Editing a nanobody against a glutaredoxin domain-containing protein

The target is a glutaredoxin domain-containing protein from Enterococcaceae: MKTQQLTIYTRPTCLDCQDLKLFLNENNVAYLLKEVATGSQEEEELIALTGNRIVPTLHFQPKGLFKKAQLFTGFAANRQAIIKLLTLA

The starting nanobody, numbered sequentially along its chain: QVQLVESGGGLVQAGGSLRLSCAASGSTSSIVNMGWYRQAPGKQRDFLAVIFRGGITYYADSVKGRFTISRDNAKNTAYLQMNSLKVEDTAVYYCAAVTGGILLTEYWGQGTQVTVSS

Modelled complex:
């Protein structure tokens, strides 16, 4: 596995977002938190990344010239894929 | 920094069992998961199993049902229980850990030899 940075886009009232935060915190996974409010800069960033406003969104950014970022829309729907990505390649 | 030391490897007959240990030291509070990998001569290193700090486990299909990963948090030690061993399981077994700072970082042990004889 190579070095990666995780950013999450969330809303405070989103249950799937709360579950994501609990999962990451329970496993000691650090992340940059971006709370998405209607009309905010964080919402504009999310739309630019994904084309939508759906939260939670996970953005894994690997370090390296030819490394591709990975985006996940939703935590519960992608739980196994996220677990695999956090495991060494 | 995290240091990993594997132990418990050796010679075992096919059908037998063996338990590997991986002791972690250093900045162990930052560990996200610990896992086991193996490499046979002339082959790529293969993933076997991983255990997350929160208890979630994940296994490669090739060992599912035969191998069990576990962790003793008090000792900062991960274990791999290997049952129904086959000659094809012969390899150097490596422990690895992922730590969770701003950047996810990986650490590796030096490996322990497992040899399964027919």
């Amino acid at each position: 596995m190579k070095t990666q940075q995780l950013t999450i886009y969330t809303r405070p009232t989103c249950l799937d977002c709360q579950d994501l935060k609990l999962f990451l915190n329970e496993n000691n996974v650090a992340y940059l938190l971006k709370e998405v409010a209607t009309g905010s800069q964080e919402e504009e960033e999310l739309i630019a990344l994904t084309g939508n406003r759906i939260v939670p969104t996970l953005h894994f950014q690997p370090k390296g010239l030819f490394k591709k970022a990975q985006l996940f829309t939703g935590f519960a729907a992608n739980r196994q894929a996220i677990i695999k990505l956090l495991t060494l390649a | 920094q995290v240091q990993l030391v594997e132990s418990g490897g050796g010679l075992v007959q096919a059908g037998g069992s063996l338990r590997l240990s991986c002791a972690a030291s250093g900045s162990t509070s930052s560990i996200v998961n610990m896992g086991w990998y193996r490499q046979a001569p002339g082959k790529q290193r293969d993933f076997l199993a991983v255990i997350f700090r929160g208890g979630i486990t994940y296994y490669a299909d090739s060992v599912k049902g035969r191998f069990t990963i576990s962790r003793d948090n008090a000792k900062n030690t991960a274990y791999l229980q290997m049952n129904s061993l086959k000659v094809e399981d012969t390899a150097v077994y490596y422990c690895a850990a992922v730590t969770g700072g701003i950047l996810l970082t990986e650490y590796w042990g030096q490996g322990t030899q497992v040899t399964v004889s027919s």

Every structure and binding outcome here is a computed prediction, and none has been measured.

What happens with Y58→L? In the starting design, our first baseline, this CDR2 tyrosine rests against K84 on a target helix. The variant is predicted to bind better and becomes the baseline. Leucine contacts the neighbouring target residue, I83, instead. A compact aliphatic side chain probably suits that hydrophobic spot better than a large, partly polar ring suits the lysine.

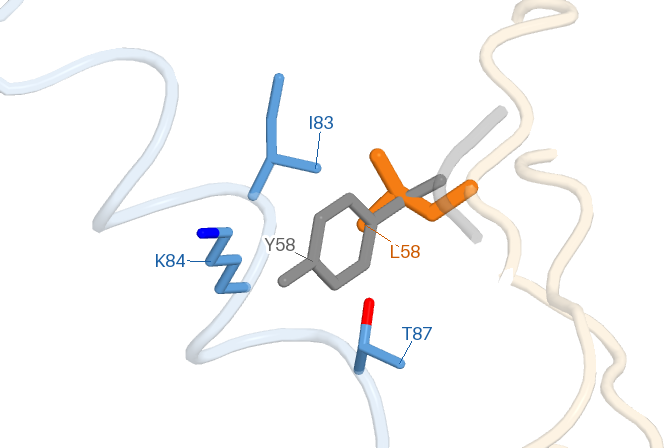
Y58→L near target I83, K84 and T87, with the old side chain in gray, the new one in orange and target residues in blue. The close-ups each come from a single predicted structure, whose polar contacts are dashed; a bond that most other predictions lack is treated as absent in the text.

How does F52→T fare? This CDR2 phenylalanine lies across N27, I83 and L86 of the target, bridging two helices. Predicted affinity falls sharply, and the baseline stays. No reliable bound arrangement emerges, so there are no new contacts to read, but a short, polar threonine probably cannot cover the surface that the ring did.

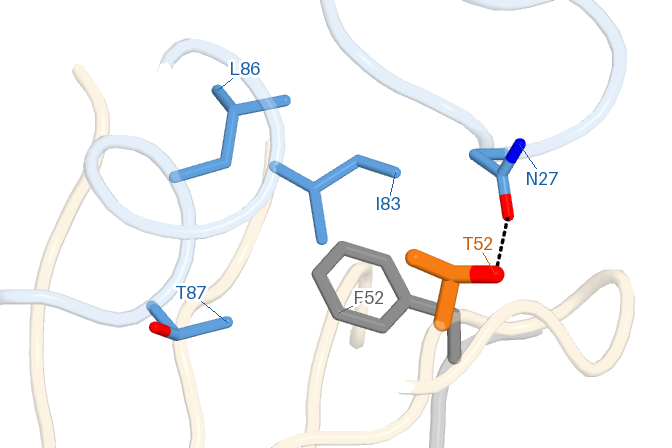
F52→T beside target N27, I83, L86 and T87.

What does G54→R + L103→I do? The backbone of G54 in CDR2 hydrogen-bonds to target N27, while L103 in CDR3 sits against target T3, Q4 and Q5. The variant is a much poorer predicted binder and is dropped. The model cannot place it on the target with any certainty. Arginine may crowd a turn that had no side chain, or isoleucine's branching may disturb CDR3, and the pair does not separate these possibilities.

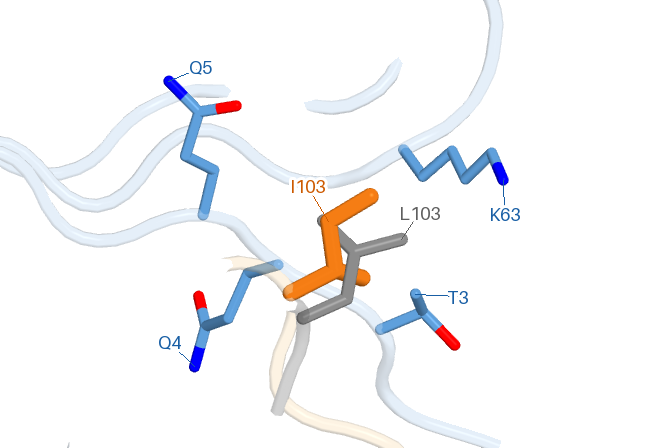
L103→I with target T3, Q4, Q5 and K63.

What about A97→P? This alanine, at the base of CDR3, has no consistent contact with the target. The edit is predicted to destabilize the complex severely and is not kept. The binding geometry becomes uncertain. Proline restricts the backbone and lacks an amide hydrogen, so it may distort the strand from which CDR3 emerges.

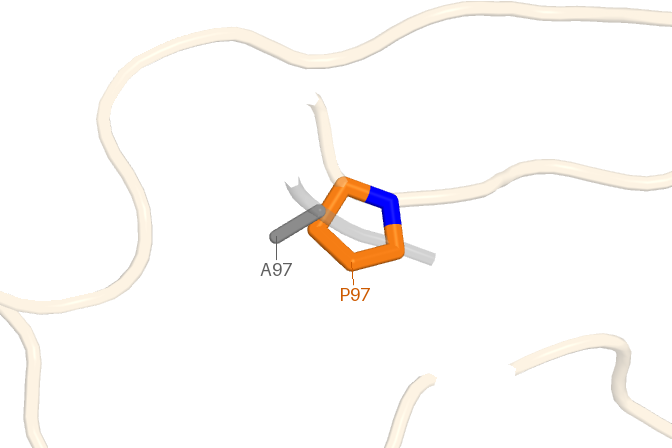
A97→P, with no target residue near enough to be drawn.

What comes of G54→H? The glycine's contact is again its backbone hydrogen bond to target N27. The variant is far inferior by the score, so glycine stays. Histidine keeps that bond and reaches target E26. Elsewhere, the binder's F52 takes over from F47 against target T87, and its E106 picks up target K2. These contacts do not explain so large a loss. The turn may need a backbone shape that glycine adopts most easily.

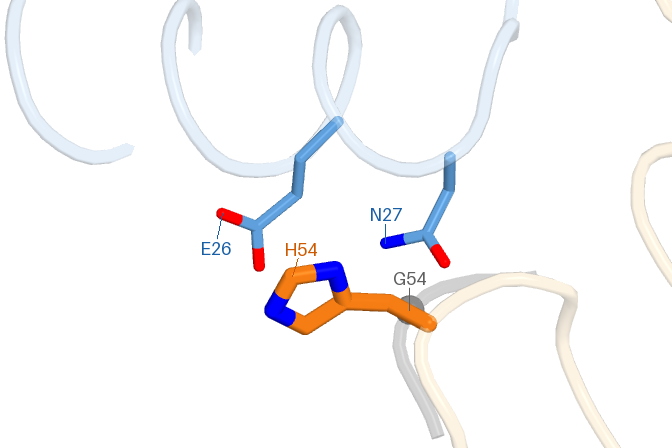
G54→H next to target E26 and N27.

How does the design respond to N33→S? The side chain of this CDR1 asparagine hydrogen-bonds to the backbone of target L86. Predicted affinity falls a long way, and the edit is discarded. The prediction settles on no dependable complex. Serine can form hydrogen bonds too, but it is shorter and probably cannot reach the same partner.

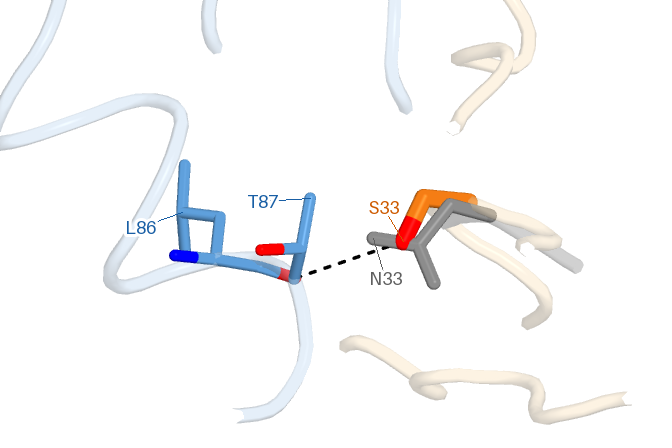
N33→S near target L86 and T87.

What is the effect of I56→S? In the baseline, this CDR2 isoleucine leans on target I83. The variant is predicted to bind worse, and isoleucine is retained. Serine hydrogen-bonds to target R79 and the binder's R53 gains a backbone bond to target N27, while L104 in CDR3 loses touch with target F60. The new polar bonds apparently do not repay the lost hydrophobic packing, perhaps because they must compete with water.

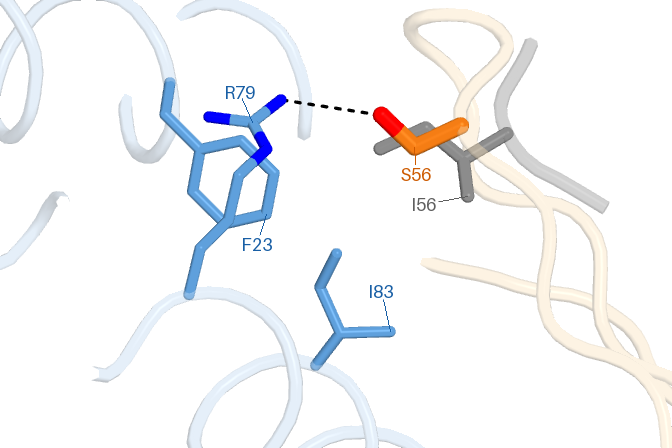
I56→S among target F23, R79 and I83.

Where does I102→H lead? This CDR3 isoleucine only grazes target Q5. Predicted affinity is essentially unchanged, and the baseline remains as it is. Histidine finds no lasting partner, although the binder's E106 gains packing and a backbone hydrogen bond with target K2. In this arrangement of the loop, the side chain at 102 seems to contribute little.

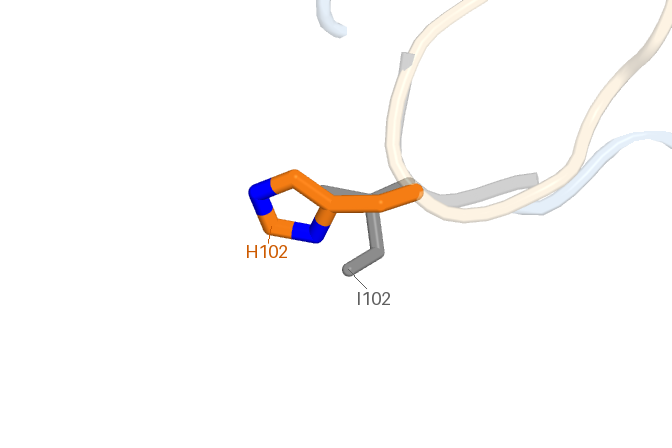
I102→H, with no target residue within drawing range.

What does the model make of F52→L? The phenylalanine being replaced spans target N27, I83 and L86. This is a far poorer predicted binder, and it is set aside. Leucine touches target F23, N27 and I83 but misses L86. The binder's E106 gains target K2, yet its S29, F47 and I56 lose their contacts with target N28, T87 and I83, respectively. Taken with the threonine variant, this suggests that hydrophobicity alone is not enough and that the site favors a broad, flat ring.

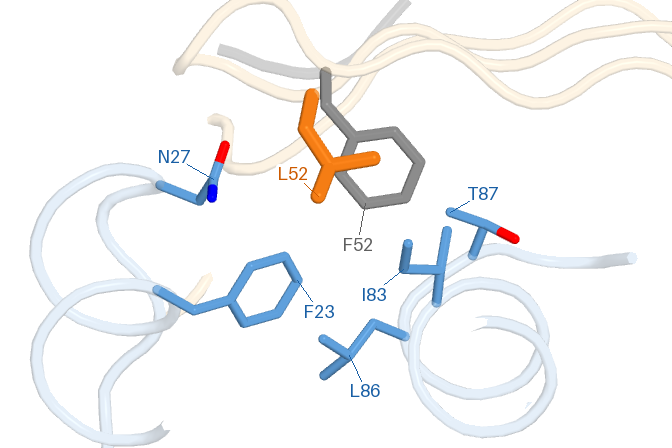
F52→L with target F23, N27, I83, L86 and T87.

How does N33→Y + A97→I turn out? The binder's N33 bonds to the backbone of target L86, and its A97 makes no regular contact with the target. The pair is predicted to destabilize the complex greatly, and neither edit is kept. No trustworthy docked structure results. Tyrosine probably cannot reproduce asparagine's bond, and isoleucine may crowd the base of CDR3, but either edit could be responsible.

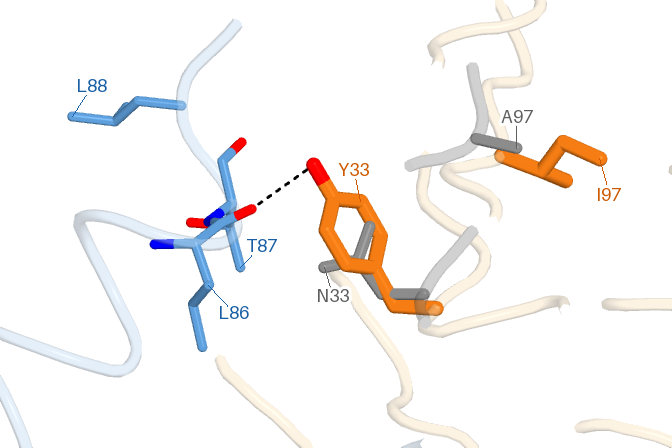
N33→Y + A97→I near target L86, T87 and L88.

What follows from V50→G + L104→M? V50 in CDR2 touches target T87. L104 in CDR3 nestles among target M1, Q4, F60 and L86, and pairs with Q4 backbone to backbone. The variant is inferior by the score and is not adopted. Methionine keeps most of leucine's contacts and adds a backbone bond to target T3. Glycine no longer holds T87, and the binder's F47 loses it too, while N33 and F52 move against it. A gap left by valine is a plausible cause, though methionine may share the cost.

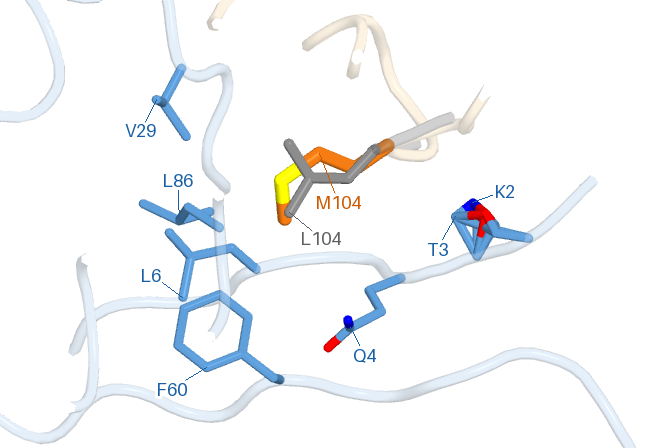
L104→M with nearby target residues including T3, Q4, F60 and L86.

What happens with L103→H? This CDR3 leucine lies along T3, Q4 and Q5 near the target's N-terminus. Predicted affinity rises sharply, and the variant becomes the baseline. Histidine rests against target K63, and the contacts of the surrounding loop rearrange. The binder's G100 and L104 give up their backbone pairings with target A30 and Q4. In exchange, G101 bonds to target Q4, I102 meets target K2, and both V98 and L104 lie against target L65.

A polar ring may suit these polar surroundings better than leucine does. The gain probably also reflects the new fit of CDR3 as a whole, which now engages the target's loop from K63 to F66 as well as its N-terminal stretch.

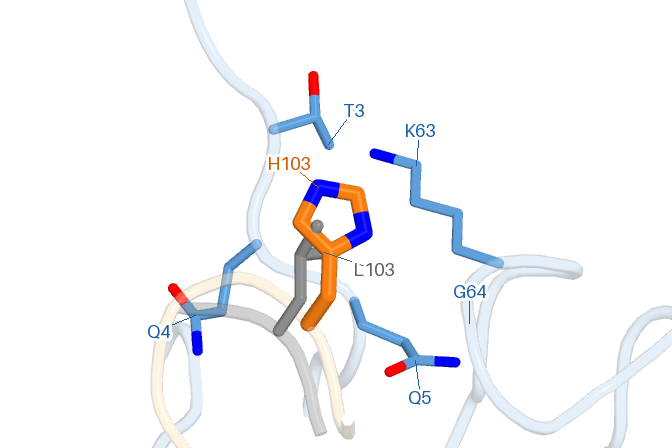
L103→H beside target T3, Q4, Q5, K63 and G64.

What does G54→S + V98→T bring? The backbone of the binder's G54 still bonds to target N27, and V98 in CDR3 now contacts target L65. The variant is predicted to bind much worse and is dropped. Serine keeps the backbone bond and adds a side-chain bond to N27. Threonine leaves L65 and only skims target L86, while the binder's G101 and I102 lose their hold on target K2, Q4 and Q5. A hydroxyl at 98 may unsettle CDR3, but replacing G54 was costly on its own earlier, so both edits are suspects.

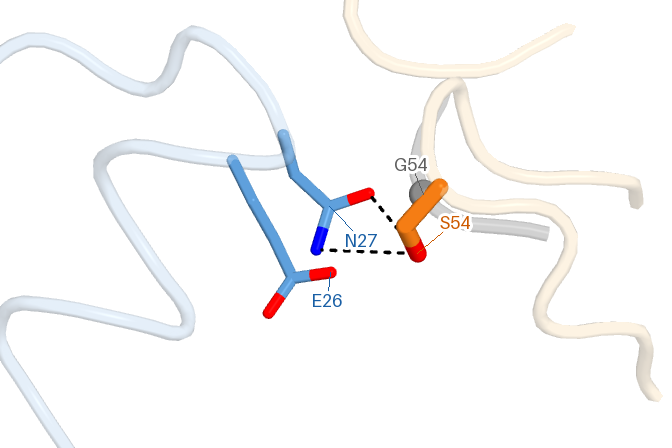
G54→S next to target E26 and N27.

And I31→Y + R53→K? I31 in CDR1 lightly brushes target N27 and N28, and R53 in CDR2 lies against N28. Predicted affinity falls steeply, leaving the baseline in place. The model offers no credible binding mode to inspect. Lysine preserves the positive charge, which makes the bulky tyrosine a tempting explanation, but the two effects cannot be told apart.

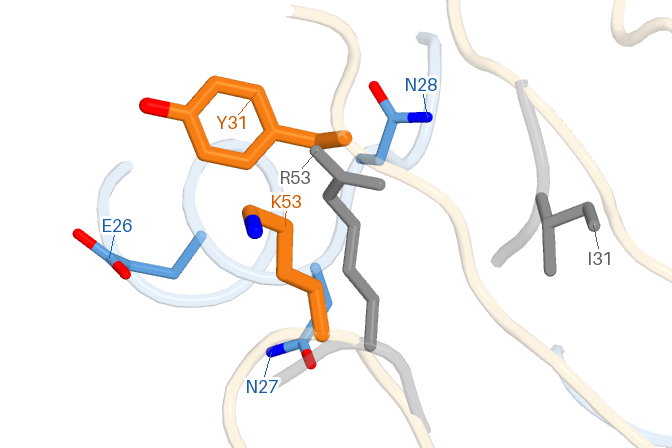
I31→Y + R53→K near target E26, N27 and N28.

How does I31→F + L104→M compare? The binder's I31 makes only glancing contact with target N27 and N28. Its L104 now sits against target L65, F66 and L86, with backbone bonds to Q5 and L65. The variant is far inferior by the score and is not carried forward. Phenylalanine adds no real contact, and methionine retains only L86. The binder's V98, G101 and I102 also lose target L65, Q4 and K2, respectively. Leucine's branched shape may help seat CDR3, although the ring at 31 could also be at fault.

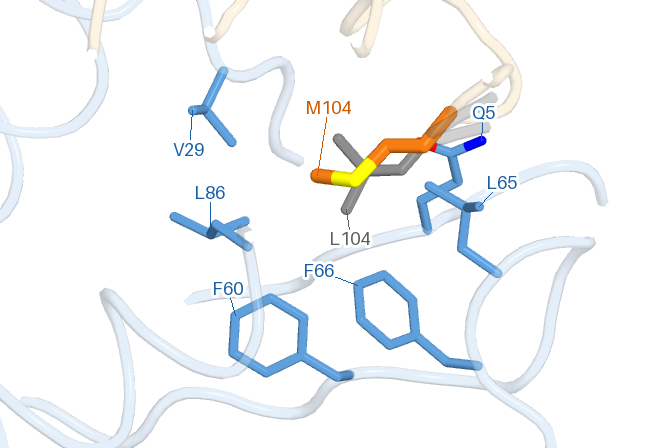
L104→M among target Q5, V29, F60, L65, F66 and L86.

What is the result of R53→H + T105→Q? R53 in CDR2 rests on target N28, and T105 in CDR3 is only just in touch with target L65. The pair is predicted to stabilize the complex, and both edits enter the baseline. Histidine sits lightly by target E26, N27 and N28, glutamine has no persistent partner, and the binder's L104 loses its backbone pairing with target L65. The contacts do not account for the gain, and neither edit can be credited alone.

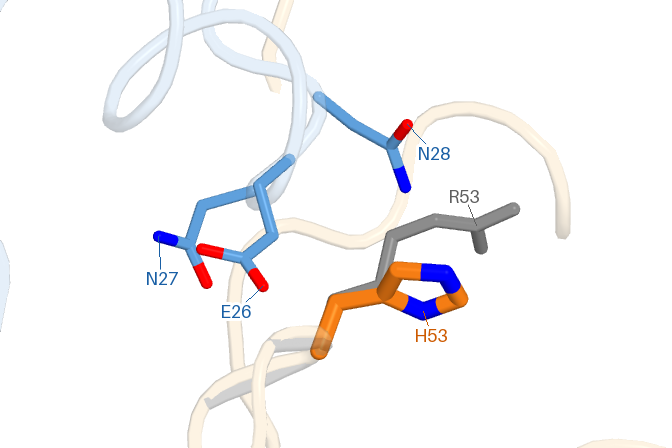
R53→H beside target E26, N27 and N28.

What does N33→S do on this baseline? The binder's asparagine still hydrogen-bonds to the backbone of target L86. The variant is once more a much poorer predicted binder, so asparagine stays. This time there is a structure to read: serine hardly reaches L86 and the bond is gone, though the binder's H53 settles against target N27. The same result on two baselines supports the idea that asparagine's reach matters here.

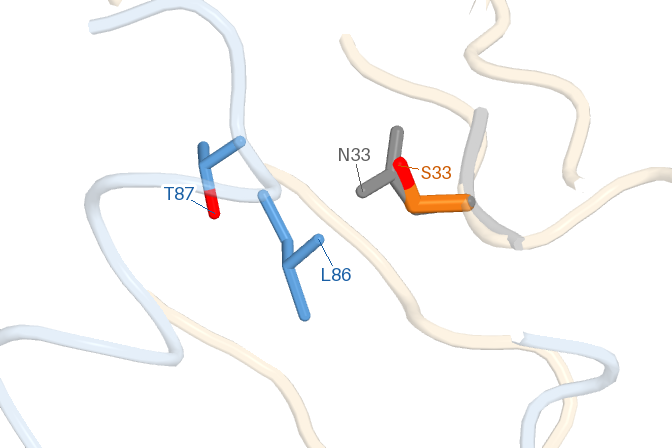
N33→S with target L86 and T87.

What about S29→T? This CDR1 serine hydrogen-bonds through its backbone to target N28. The variant is predicted to bind about as well as the baseline, which is retained. Threonine keeps only a faint contact with N28, suggesting that this bond is not critical.

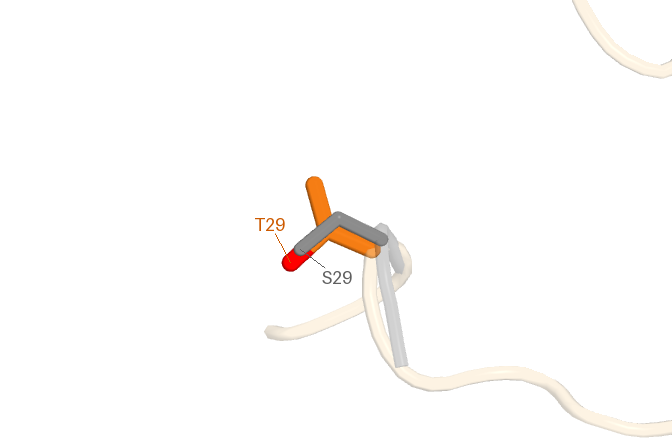
S29→T, with no target residue close enough to show.

The best design overall carries R53→H + Y58→L + L103→H + T105→Q. It is predicted to bind far better than the starting nanobody, and its interface is modelled with confidence.

Its sequence: QVQLVESGGGLVQAGGSLRLSCAASGSTSSIVNMGWYRQAPGKQRDFLAVIFHGGITLYADSVKGRFTISRDNAKNTAYLQMNSLKVEDTAVYYCAAVTGGIHLQEYWGQGTQVTVSS

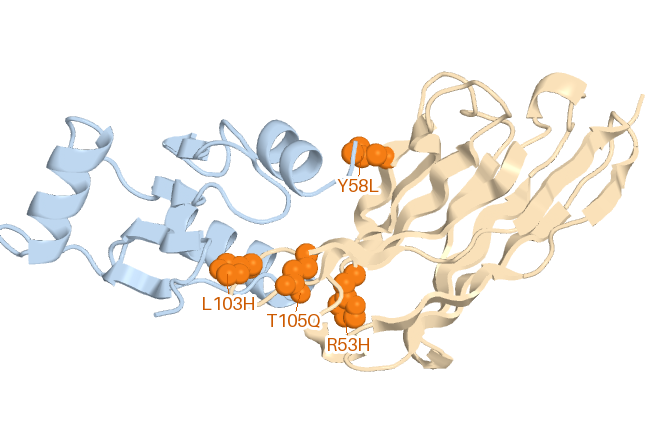
The whole final complex, with the target in pale blue, the binder in pale orange and side chains that differ from the start as orange spheres.

What does this target want from a binder? Around its I83, L86 and T87, the predictions favor hydrophobic cover from CDR2: an aromatic ring at 52 and aliphatic side chains at 56, 58 and probably 50. They also favor asparagine at binder position 33, reaching the backbone of target L86, and glycine at 54, beside target N27. The framework residues F47, Y37 and W108 contact target T87 and L88, though no variant tests them.

In CDR3, the clearest predicted gain comes from histidine at 103, which in the final model lies against target K63 and bonds to the backbone of target T3. The binder's L104 nestles among target F60, L65, F66 and L86, and its V98 meets target L65 and L88. Both look worth keeping, although they were changed only alongside other edits. The same caution applies to the favored pair of H53 and Q105.

The predictions argue against shrinking F52, shortening N33, giving position 54 a side chain, putting proline at 97 or trading the packing of I56 for a polar bond. Aromatic rings at 31 are doubtful too. Extra contacts alone are a poor guide on this surface, since several variants gain hydrogen bonds and are still predicted to bind worse.